# Nanobody mutations against L-methionine sulfoximine/L-methionine sulfone acetyltransferase

Target sequence: MTYLLRDAVPADLPGIREIYNDAVLNTTAIWNEQAVDLGNRQAWFEARQAQGYPILVAVDAADQVLGYASFGDWRPFEGFRHTVEHSVYIRNDQRGNGLGPKLMHALIERARACNKHVMVAAIESGNAASIRLHQRLGFTLNGQMPQVGVKFGRWLDLTFMQLILNPDALPPTME

Starting nanobody, numbered sequentially like the target: QVQLVESGGGLVQPGRSLRLSCAASGYTVSYKANAWYRQAPGKQRELVASINSFGKLYYADSVKGRFTISRDNGKNTVYLQMNSLKPEDTAVYYCNVPGTDYWGQGTQVTVSS

Predicted complex (target, then binder):
């Protein structure tokens, strides 16, 4: 299948919503149980735009969204301002087709362009495919927090991984 | 505790200018993105302009060339200069730290003869 990577536009939001809600309802990738409406994804899109943070989509020849990736701030205290947490989601019927690595490679480069120093991945610990993907991308395993979440009537463990984007860089100079 | 206080709204004639101010406390404006949103009666709140920590700017198409967002790091304050105002700019204007629930109380801008 031929696909294109590009920045998301508002017309992509119905497709992004569909992928997001599948993850909410049917997977352990998102530890919420309530599907969201289009207004929720519009607000999310506007926040990323206002932050100057990319939303990348993989689209087919018909401009249908096959997957997407984005990052946001990891934690609110201003000392964390150079650390982001990312997510990557692939439409259910497109998993295993190499879209995840390609979206992540592009997103990593965009995080560098935003002068970020660290990307954090927070992955449900049973998701061996995602952990392996992140290891191949150069993320290191940094810890596991057992039973910190719940979904589908069972406790979930959380695995943290990180990528240091510019290992030799000092913190950017403040204005 | 983060606080955002807008000021500078008012009633103005079309074609005139206003400058909105957002005085911030509890965070450093230069370390975060800062944004102005507006909400007209019966409409959804919309993003108008933003400036991120590295100075990257965004403007909605409806305000490009007329509005300018800026910040004064010494006063920890974010501004929106609104030139060539039109009746369709009538709204409550809010400042916000994007990606958070931190919002100001809003300031009314009314553009009318």
């Amino acid at each position: 299948m031929t696909y294109l990577l590009r920045d998301a536009v508002p017309a992509d939001l119905p497709g992004i919503r569909e992928i997001y809600n599948d993850a909410v309802l049917n997977t352990t990738a998102i530890w919420n149980e309530q599907a969201v409406d289009l207004g929720n994804r519009q607000a999310w899109f506007e926040a990323r735009q206002a932050q100057g943070y990319p939303i990348l989509v993989a689209v087919d020849a018909a401009d249908q969204v096959l997957g997407y990736a984005s990052f946001g701030d990891w934690r609110p205290f201003e000392g964390f301002r150079h650390t982001v947490e990312h997510s990557v989601y692939i439409r259910n019927d497109q998993r295993g087709n190499g879209l995840g690595p390609k979206l992540m490679h592009a997103l990593i480069e965009r995080a560098r362009a935003c002068n970020k120093h660290v990307m954090v991945a927070a992955i449900e610990s049973g998701n061996a495919a995602s952990i392996r993907l992140h290891q191949r991308l150069g993320f290191t395993l940094n810890g596991q927090m057992p039973q910190v979440g719940v979904k589908f009537g069972r406790w979930l463990d959380l695995t943290f991984m990180q990528l240091i984007l510019n290992p030799d860089a000092l913190p950017p100079t403040m204005e | 505790q983060v606080q955002l206080v807008e000021s500078g709204g008012g009633l103005v004639q079309p074609g005139r200018s206003l400058r909105l101010s957002c005085a911030a406390s509890g965070y450093t404006v230069s370390y975060k993105a800062n944004a102005w949103y507006r909400q007209a009666p019966g409409k959804q709140r919309e993003l108008v302009a933003s400036i991120n920590s590295f100075g990257k700017l965004y403007y909605a198409d409806s305000v490009k060339g007329r509005f300018t967002i800026s910040r004064d790091n010494g006063k920890n304050t974010v501004y929106l200069q609104m030139n060539s105002l039109k009746p369709e700019d009538t709204a409550v204007y809010y400042c916000n730290v994007p990606g958070t629930d931190y919002w100001g109380q809003g300031t009314q801008v009314t553009v009318s003869s």

All structures and binding outcomes here are computed, and none is measured.

## Round 1: Ser30Arg and Tyr31Trp

Against the starting design, this CDR1 variant is predicted to bind tighter and becomes the template. Neither serine nor arginine at 30 makes a steady contact. Trp31 keeps tyrosine's packing on target loop residues Glu78 and Arg81, trading Met174 for Thr173. The larger ring may help, but neither mutation is isolated.

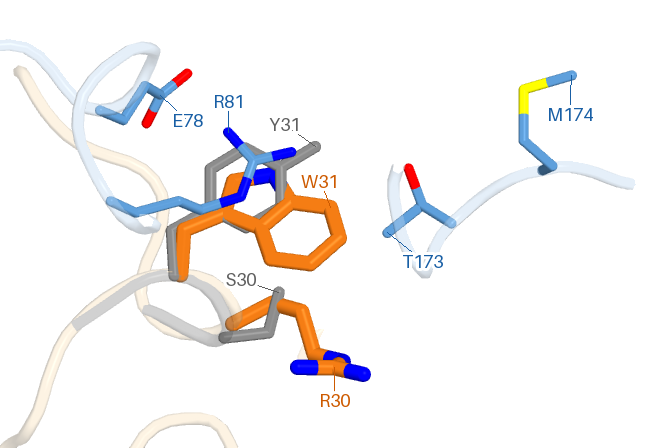
Tyr31Trp and Ser30Arg near Glu78, Arg81, Thr173 and Met174, with old side chains gray, new ones orange and target residues blue. Each close-up shows one of several predicted models, with close polar atoms joined by dashes; only those that persist from model to model count as bonds in the text.

## Round 2: Trp31Asp

The likely result of Trp31Asp is a large loss in affinity. No reliable binding pose emerges. Aspartate removes the ring lying against target Glu78, Arg81 and Thr173, and its charge may repel Glu78.

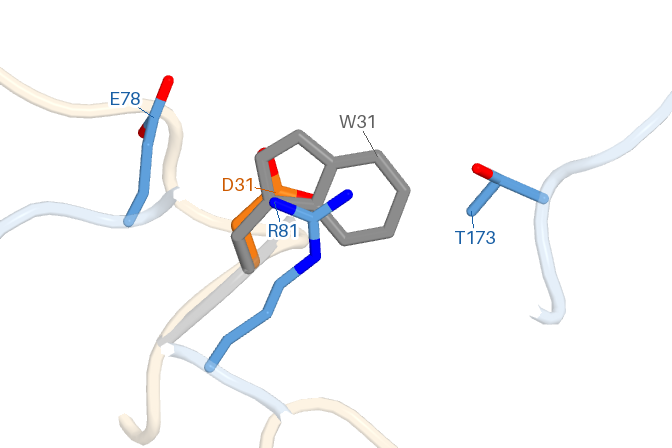
Trp31Asp overlaid on the template's pose, with Glu78, Arg81 and Thr173.

## Round 3: Ala35Ser and Ser50Asn

Predicted binding after these mutations is far worse than the template's. Both positions keep their contacts with target Ala50, slight for CDR1 residue 35 and closer for CDR2 residue 50. Elsewhere, binder Leu47 leaves Glu46 and Gln49, and Thr28 loses its backbone hydrogen bond to Glu78. New contacts, including a salt bridge from binder Lys32 to Asp73, apparently do not compensate.

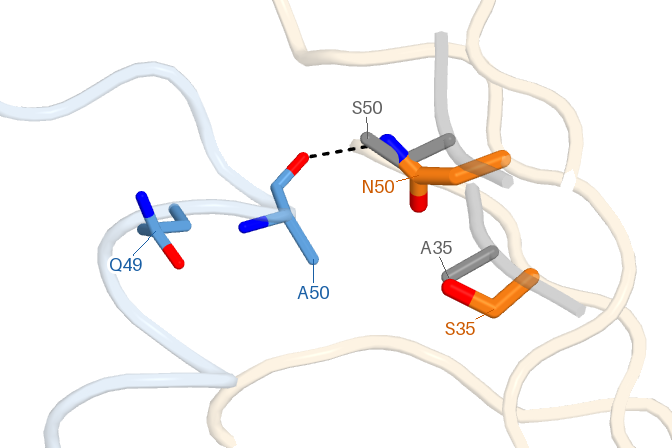
Ser50Asn and Ala35Ser beside target Gln49 and Ala50.

## Round 4: Tyr27Asn and Asn52Leu

Carrying this pair, the binder is expected to bind much worse than the template. Its placement becomes uncertain. Tyr27 in CDR1 only grazes target Glu78, whereas Asn52 in CDR2 hydrogen-bonds to the Gln51 backbone. Leucine's side chain cannot do this, making it the likelier cause.

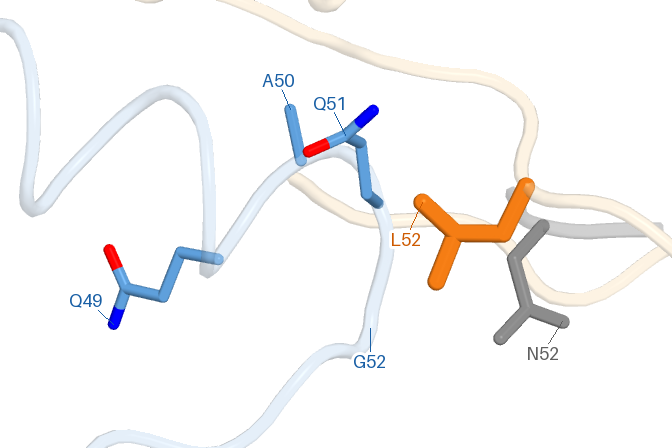
Asn52Leu with target residues Gln49 to Gly52.

## Round 5: Thr28Arg

Set against the template, Thr28Arg is predicted to bind tighter and is carried forward. This CDR1 position exchanges its hydrogen bonds to target Glu78 for a salt bridge. Pairing a long, positive side chain with the carboxylate plausibly explains the gain.

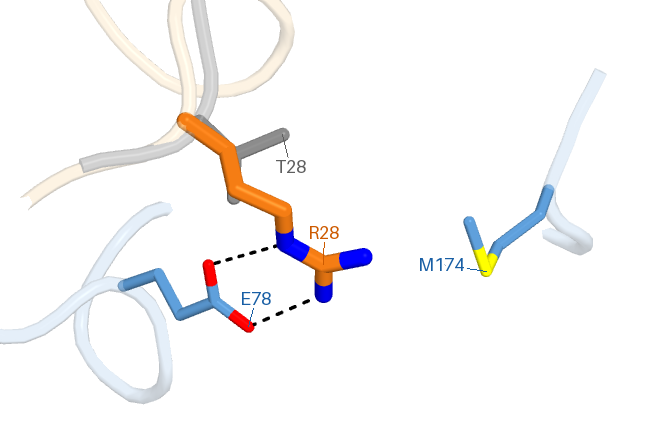
Thr28Arg with target Glu78 and Met174.

## Round 6: Arg30Tyr and Pro98Tyr

These mutations probably bring a steep loss in affinity. The model finds no dependable pose. In the current template, Arg30 hydrogen-bonds to the backbone of target Glu175, while Pro98 in CDR3 rests against Ala50 and Gln51. Tyrosine may crowd that helix, though losing Arg30 could also matter.

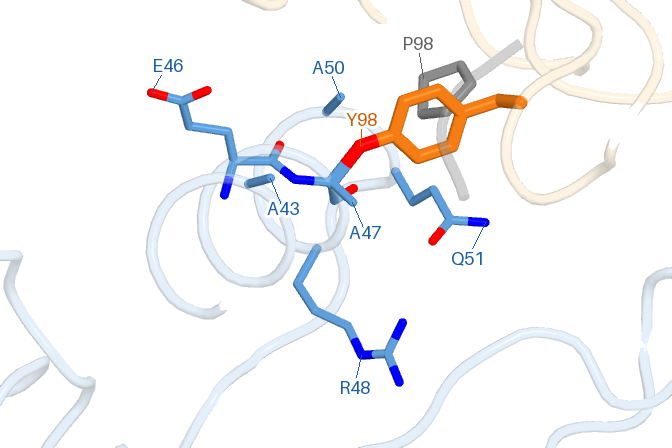
Pro98Tyr facing target residues including Ala47, Ala50 and Gln51.

## Round 7: Phe54Asp and Pro98Ala

Modelled binding after this pair is better than the template's, and both mutations are kept. In CDR2, Asp54 replaces phenylalanine's packing on target Cys114 and Asn115 with a hydrogen bond to Asn115. Ala98 retains Ala50 but gives up Gln51. A polar partner may suit Asn115, although the two contributions cannot be separated.

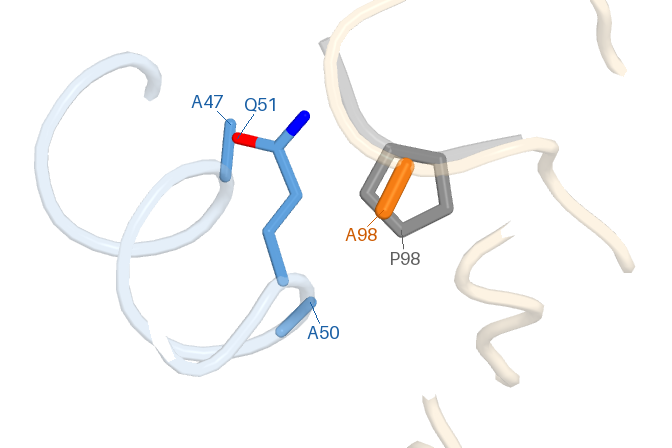
Pro98Ala beside target Ala47, Ala50 and Gln51.

## Round 8: Ala33Gly and Gly99Arg

With these mutations, the binder is predicted to bind far worse than the template. No convincing complex forms. Glycine removes the CDR1 methyl group that meets target Gln51, while arginine adds bulk in CDR3 where Gly99 skims Ala47 and Gln51. Either could disturb the fit.

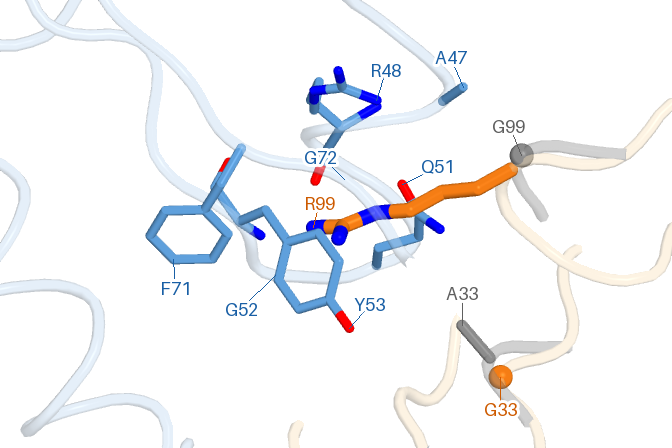
Gly99Arg and Ala33Gly overlaid on the template's pose, near Ala47, Gln51 and Gly52.

## Round 9: Tyr58Val and Ala98Pro

Compared with the template, this variant is computed to bind much more weakly. Valine loses the hydrogen bond and most of the packing that CDR2's Tyr58 provides to target Gln49. Pro98 gains helix contacts, but binder Leu47, Ser50 and Asp54 each lose one interaction. Earlier templates tolerate proline, so suspicion falls mainly on Tyr58Val.

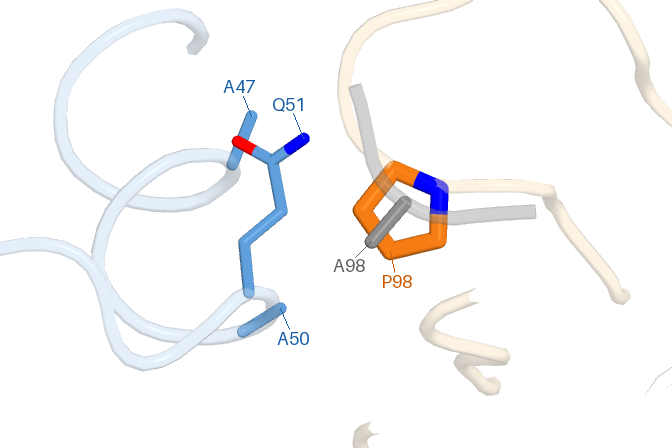
Ala98Pro with target Ala47, Ala50 and Gln51.

## Round 10: Asn52His and Gly99Thr

The expected effect of this pair is a large drop in affinity. His52 hydrogen-bonds to the backbone of target Ala50 and Gly52 instead of Gln51, and Thr99 makes no lasting contact. Binder Ala98 shifts from Ala50 to Gln51, and Asp54 loses Asn115, suggesting that the larger side chains displace the loops.

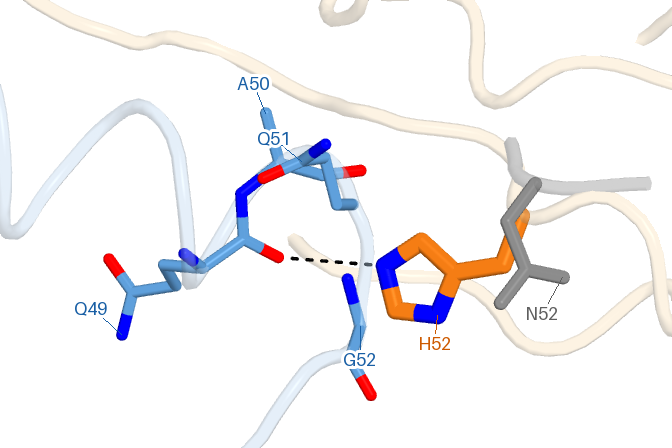
Asn52His with target residues Gln49 to Gly52.

## Round 11: Arg28Ile and Ser50Thr

Predicted binding after these mutations falls far below the template's. The pose is unresolved. Isoleucine cannot form the salt bridge to target Glu78, and threonine adds a methyl group where Ser50 hydrogen-bonds to the Ala50 backbone. Lost charge pairing, crowding or both may be responsible.

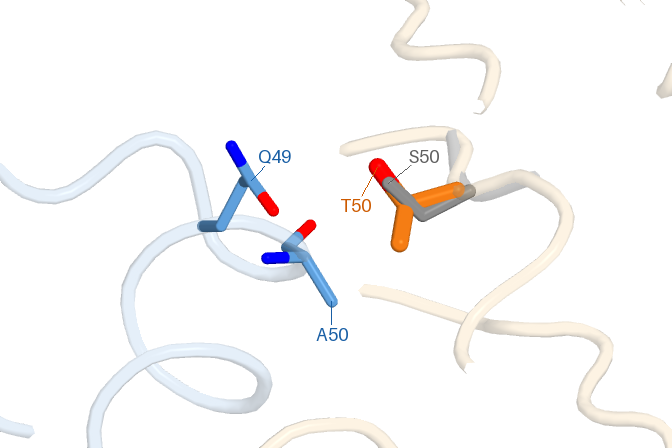
Ser50Thr overlaid on the template's pose, beside target Gln49 and Ala50.

## Round 12: Ala33Ile and Lys56Tyr

Carrying both, the binder is expected to bind much worse than the template. It has no well-defined placement. Lys56 in CDR2 only brushes target Gly52, whereas Ala33 sits against Gln51 and may lack room for a branched side chain.

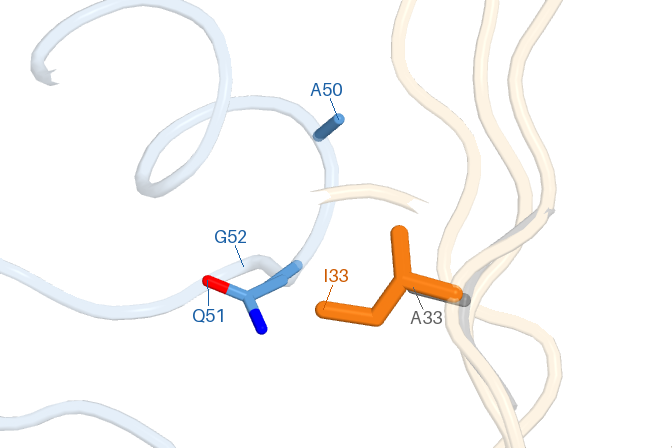
Ala33Ile overlaid on the template's pose, with target Ala50, Gln51 and Gly52.

## Round 13: Asp54Glu

The Asp54Glu variant and the template are predicted to bind about equally, so Asp54 stays. Glutamate preserves the hydrogen bond to target Asn115 and adds some packing. This site appears to accept either length of acidic side chain.

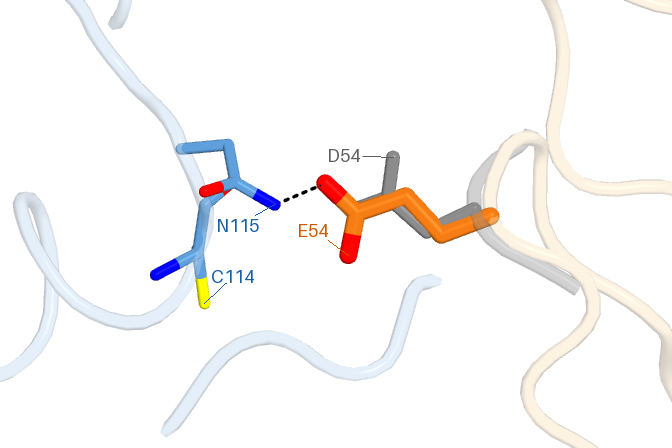
Asp54Glu beside target Cys114 and Asn115.

## Round 14: Trp31Tyr and Asp54Glu

These mutations probably make no real difference to affinity, and the template stands. Glu54 behaves as before, and both rings at 31 cover target Glu78, Arg81 and Met174. Since Asp54Glu alone is neutral, tyrosine and tryptophan appear interchangeable here.

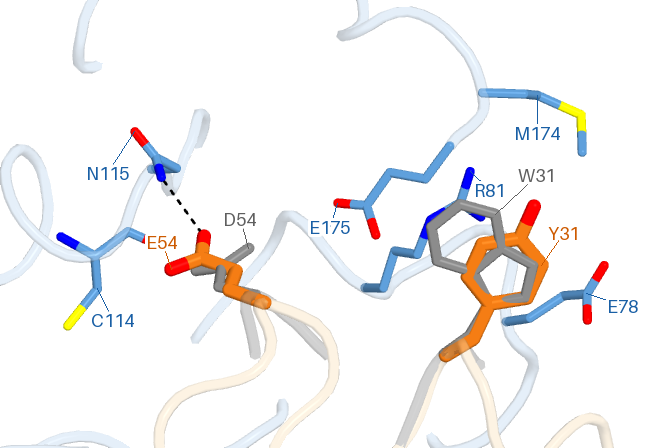
Trp31Tyr and Asp54Glu with target residues including Glu78, Arg81, Asn115 and Met174.

## Round 15: Ala33Lys and Asn52His

Computed binding after this pair is far poorer than the template's. No trustworthy pose results. Both original residues contact target Gln51, and both replacements are larger, so crowding at the helix end is a reasonable inference.

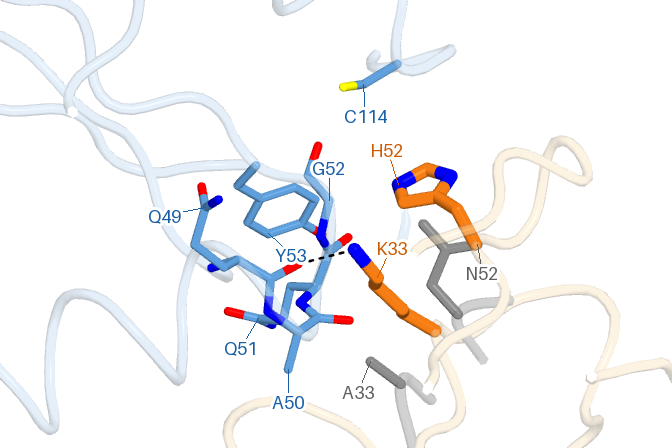
Asn52His and Ala33Lys around target Ala50, Gln51 and Gly52.

## Round 16: Arg30Ser and Ala98Val

With these mutations, the binder is predicted to bind much less well than the template. Ser30 drops arginine's faint contacts with target Met174 and Glu175. Val98 touches more of the helix, adding Ala47 and Gln51, yet binder Arg28 loses its Glu78 salt bridge and Leu47 leaves Gln49. These losses may outweigh the added packing.

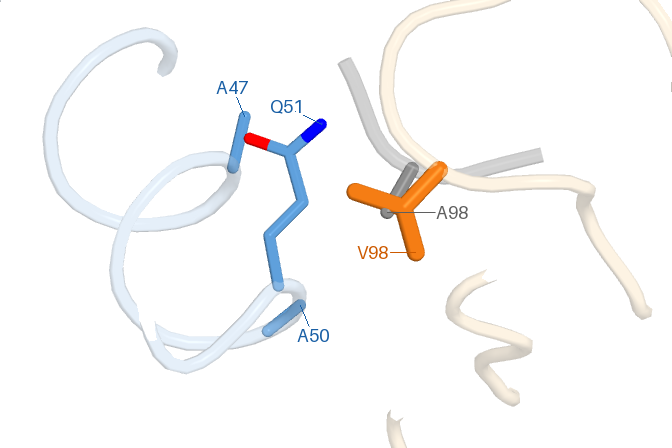
Ala98Val against target Ala47, Ala50 and Gln51.

## Round 17: Gly99Met

Relative to the template, Gly99Met is predicted to bind far more weakly. Methionine reaches target Pro76, while neighbouring Ala98 slips from Ala50 to Gln51, as it does in the Thr99 variant. CDR3 may need glycine's small size or flexibility to sit properly.

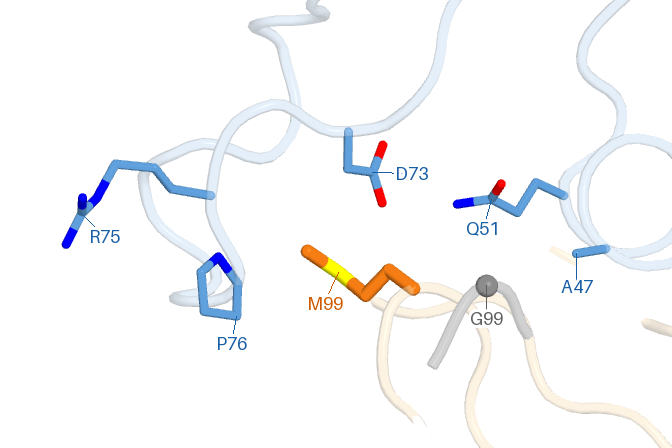
Gly99Met with target residues including Ala47, Gln51 and Pro76.

## Final design and target preferences

The best design comes from round 7 and carries Thr28Arg, Ser30Arg, Tyr31Trp, Phe54Asp and Pro98Ala. It has a confidently modelled interface and is predicted to bind far better than the starting nanobody.

Final sequence: QVQLVESGGGLVQPGRSLRLSCAASGYRVRWKANAWYRQAPGKQRELVASINSDGKLYYADSVKGRFTISRDNGKNTVYLQMNSLKPEDTAVYYCNVAGTDYWGQGTQVTVSS

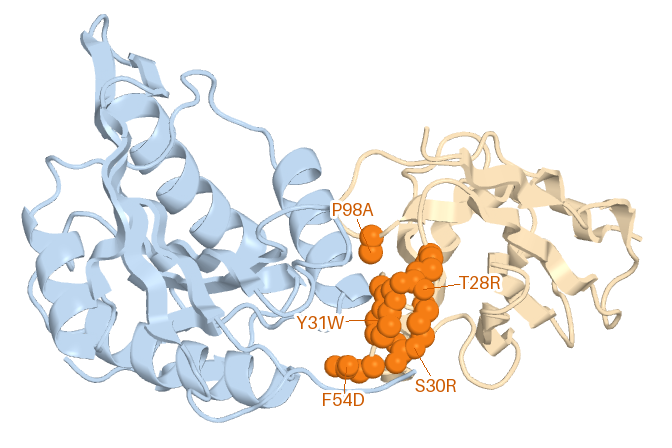
The final complex, with the target pale blue, the binder pale orange and mutated side chains as orange spheres.

At the target's loops, the predictions favor arginine at binder position 28 to pair with Glu78, and tryptophan or tyrosine at 31 to cover Glu78, Arg81 and Met174. Aspartate or glutamate suits 54, opposite Asn115. Lys32 bonds to the Pro76 backbone but is never varied, and the contribution of Arg30 remains unresolved.

Along the target's Glu46 to Gln51 helix, they favor small residues at binder positions 33, 98 and 99, together with hydrogen bonds from Ser50, Asn52 and Tyr58. Framework Leu47 supplies packing. The predictions argue against aspartate at 31, replacing Gly99, and added bulk against this helix, although most evidence on bulk comes from paired mutations.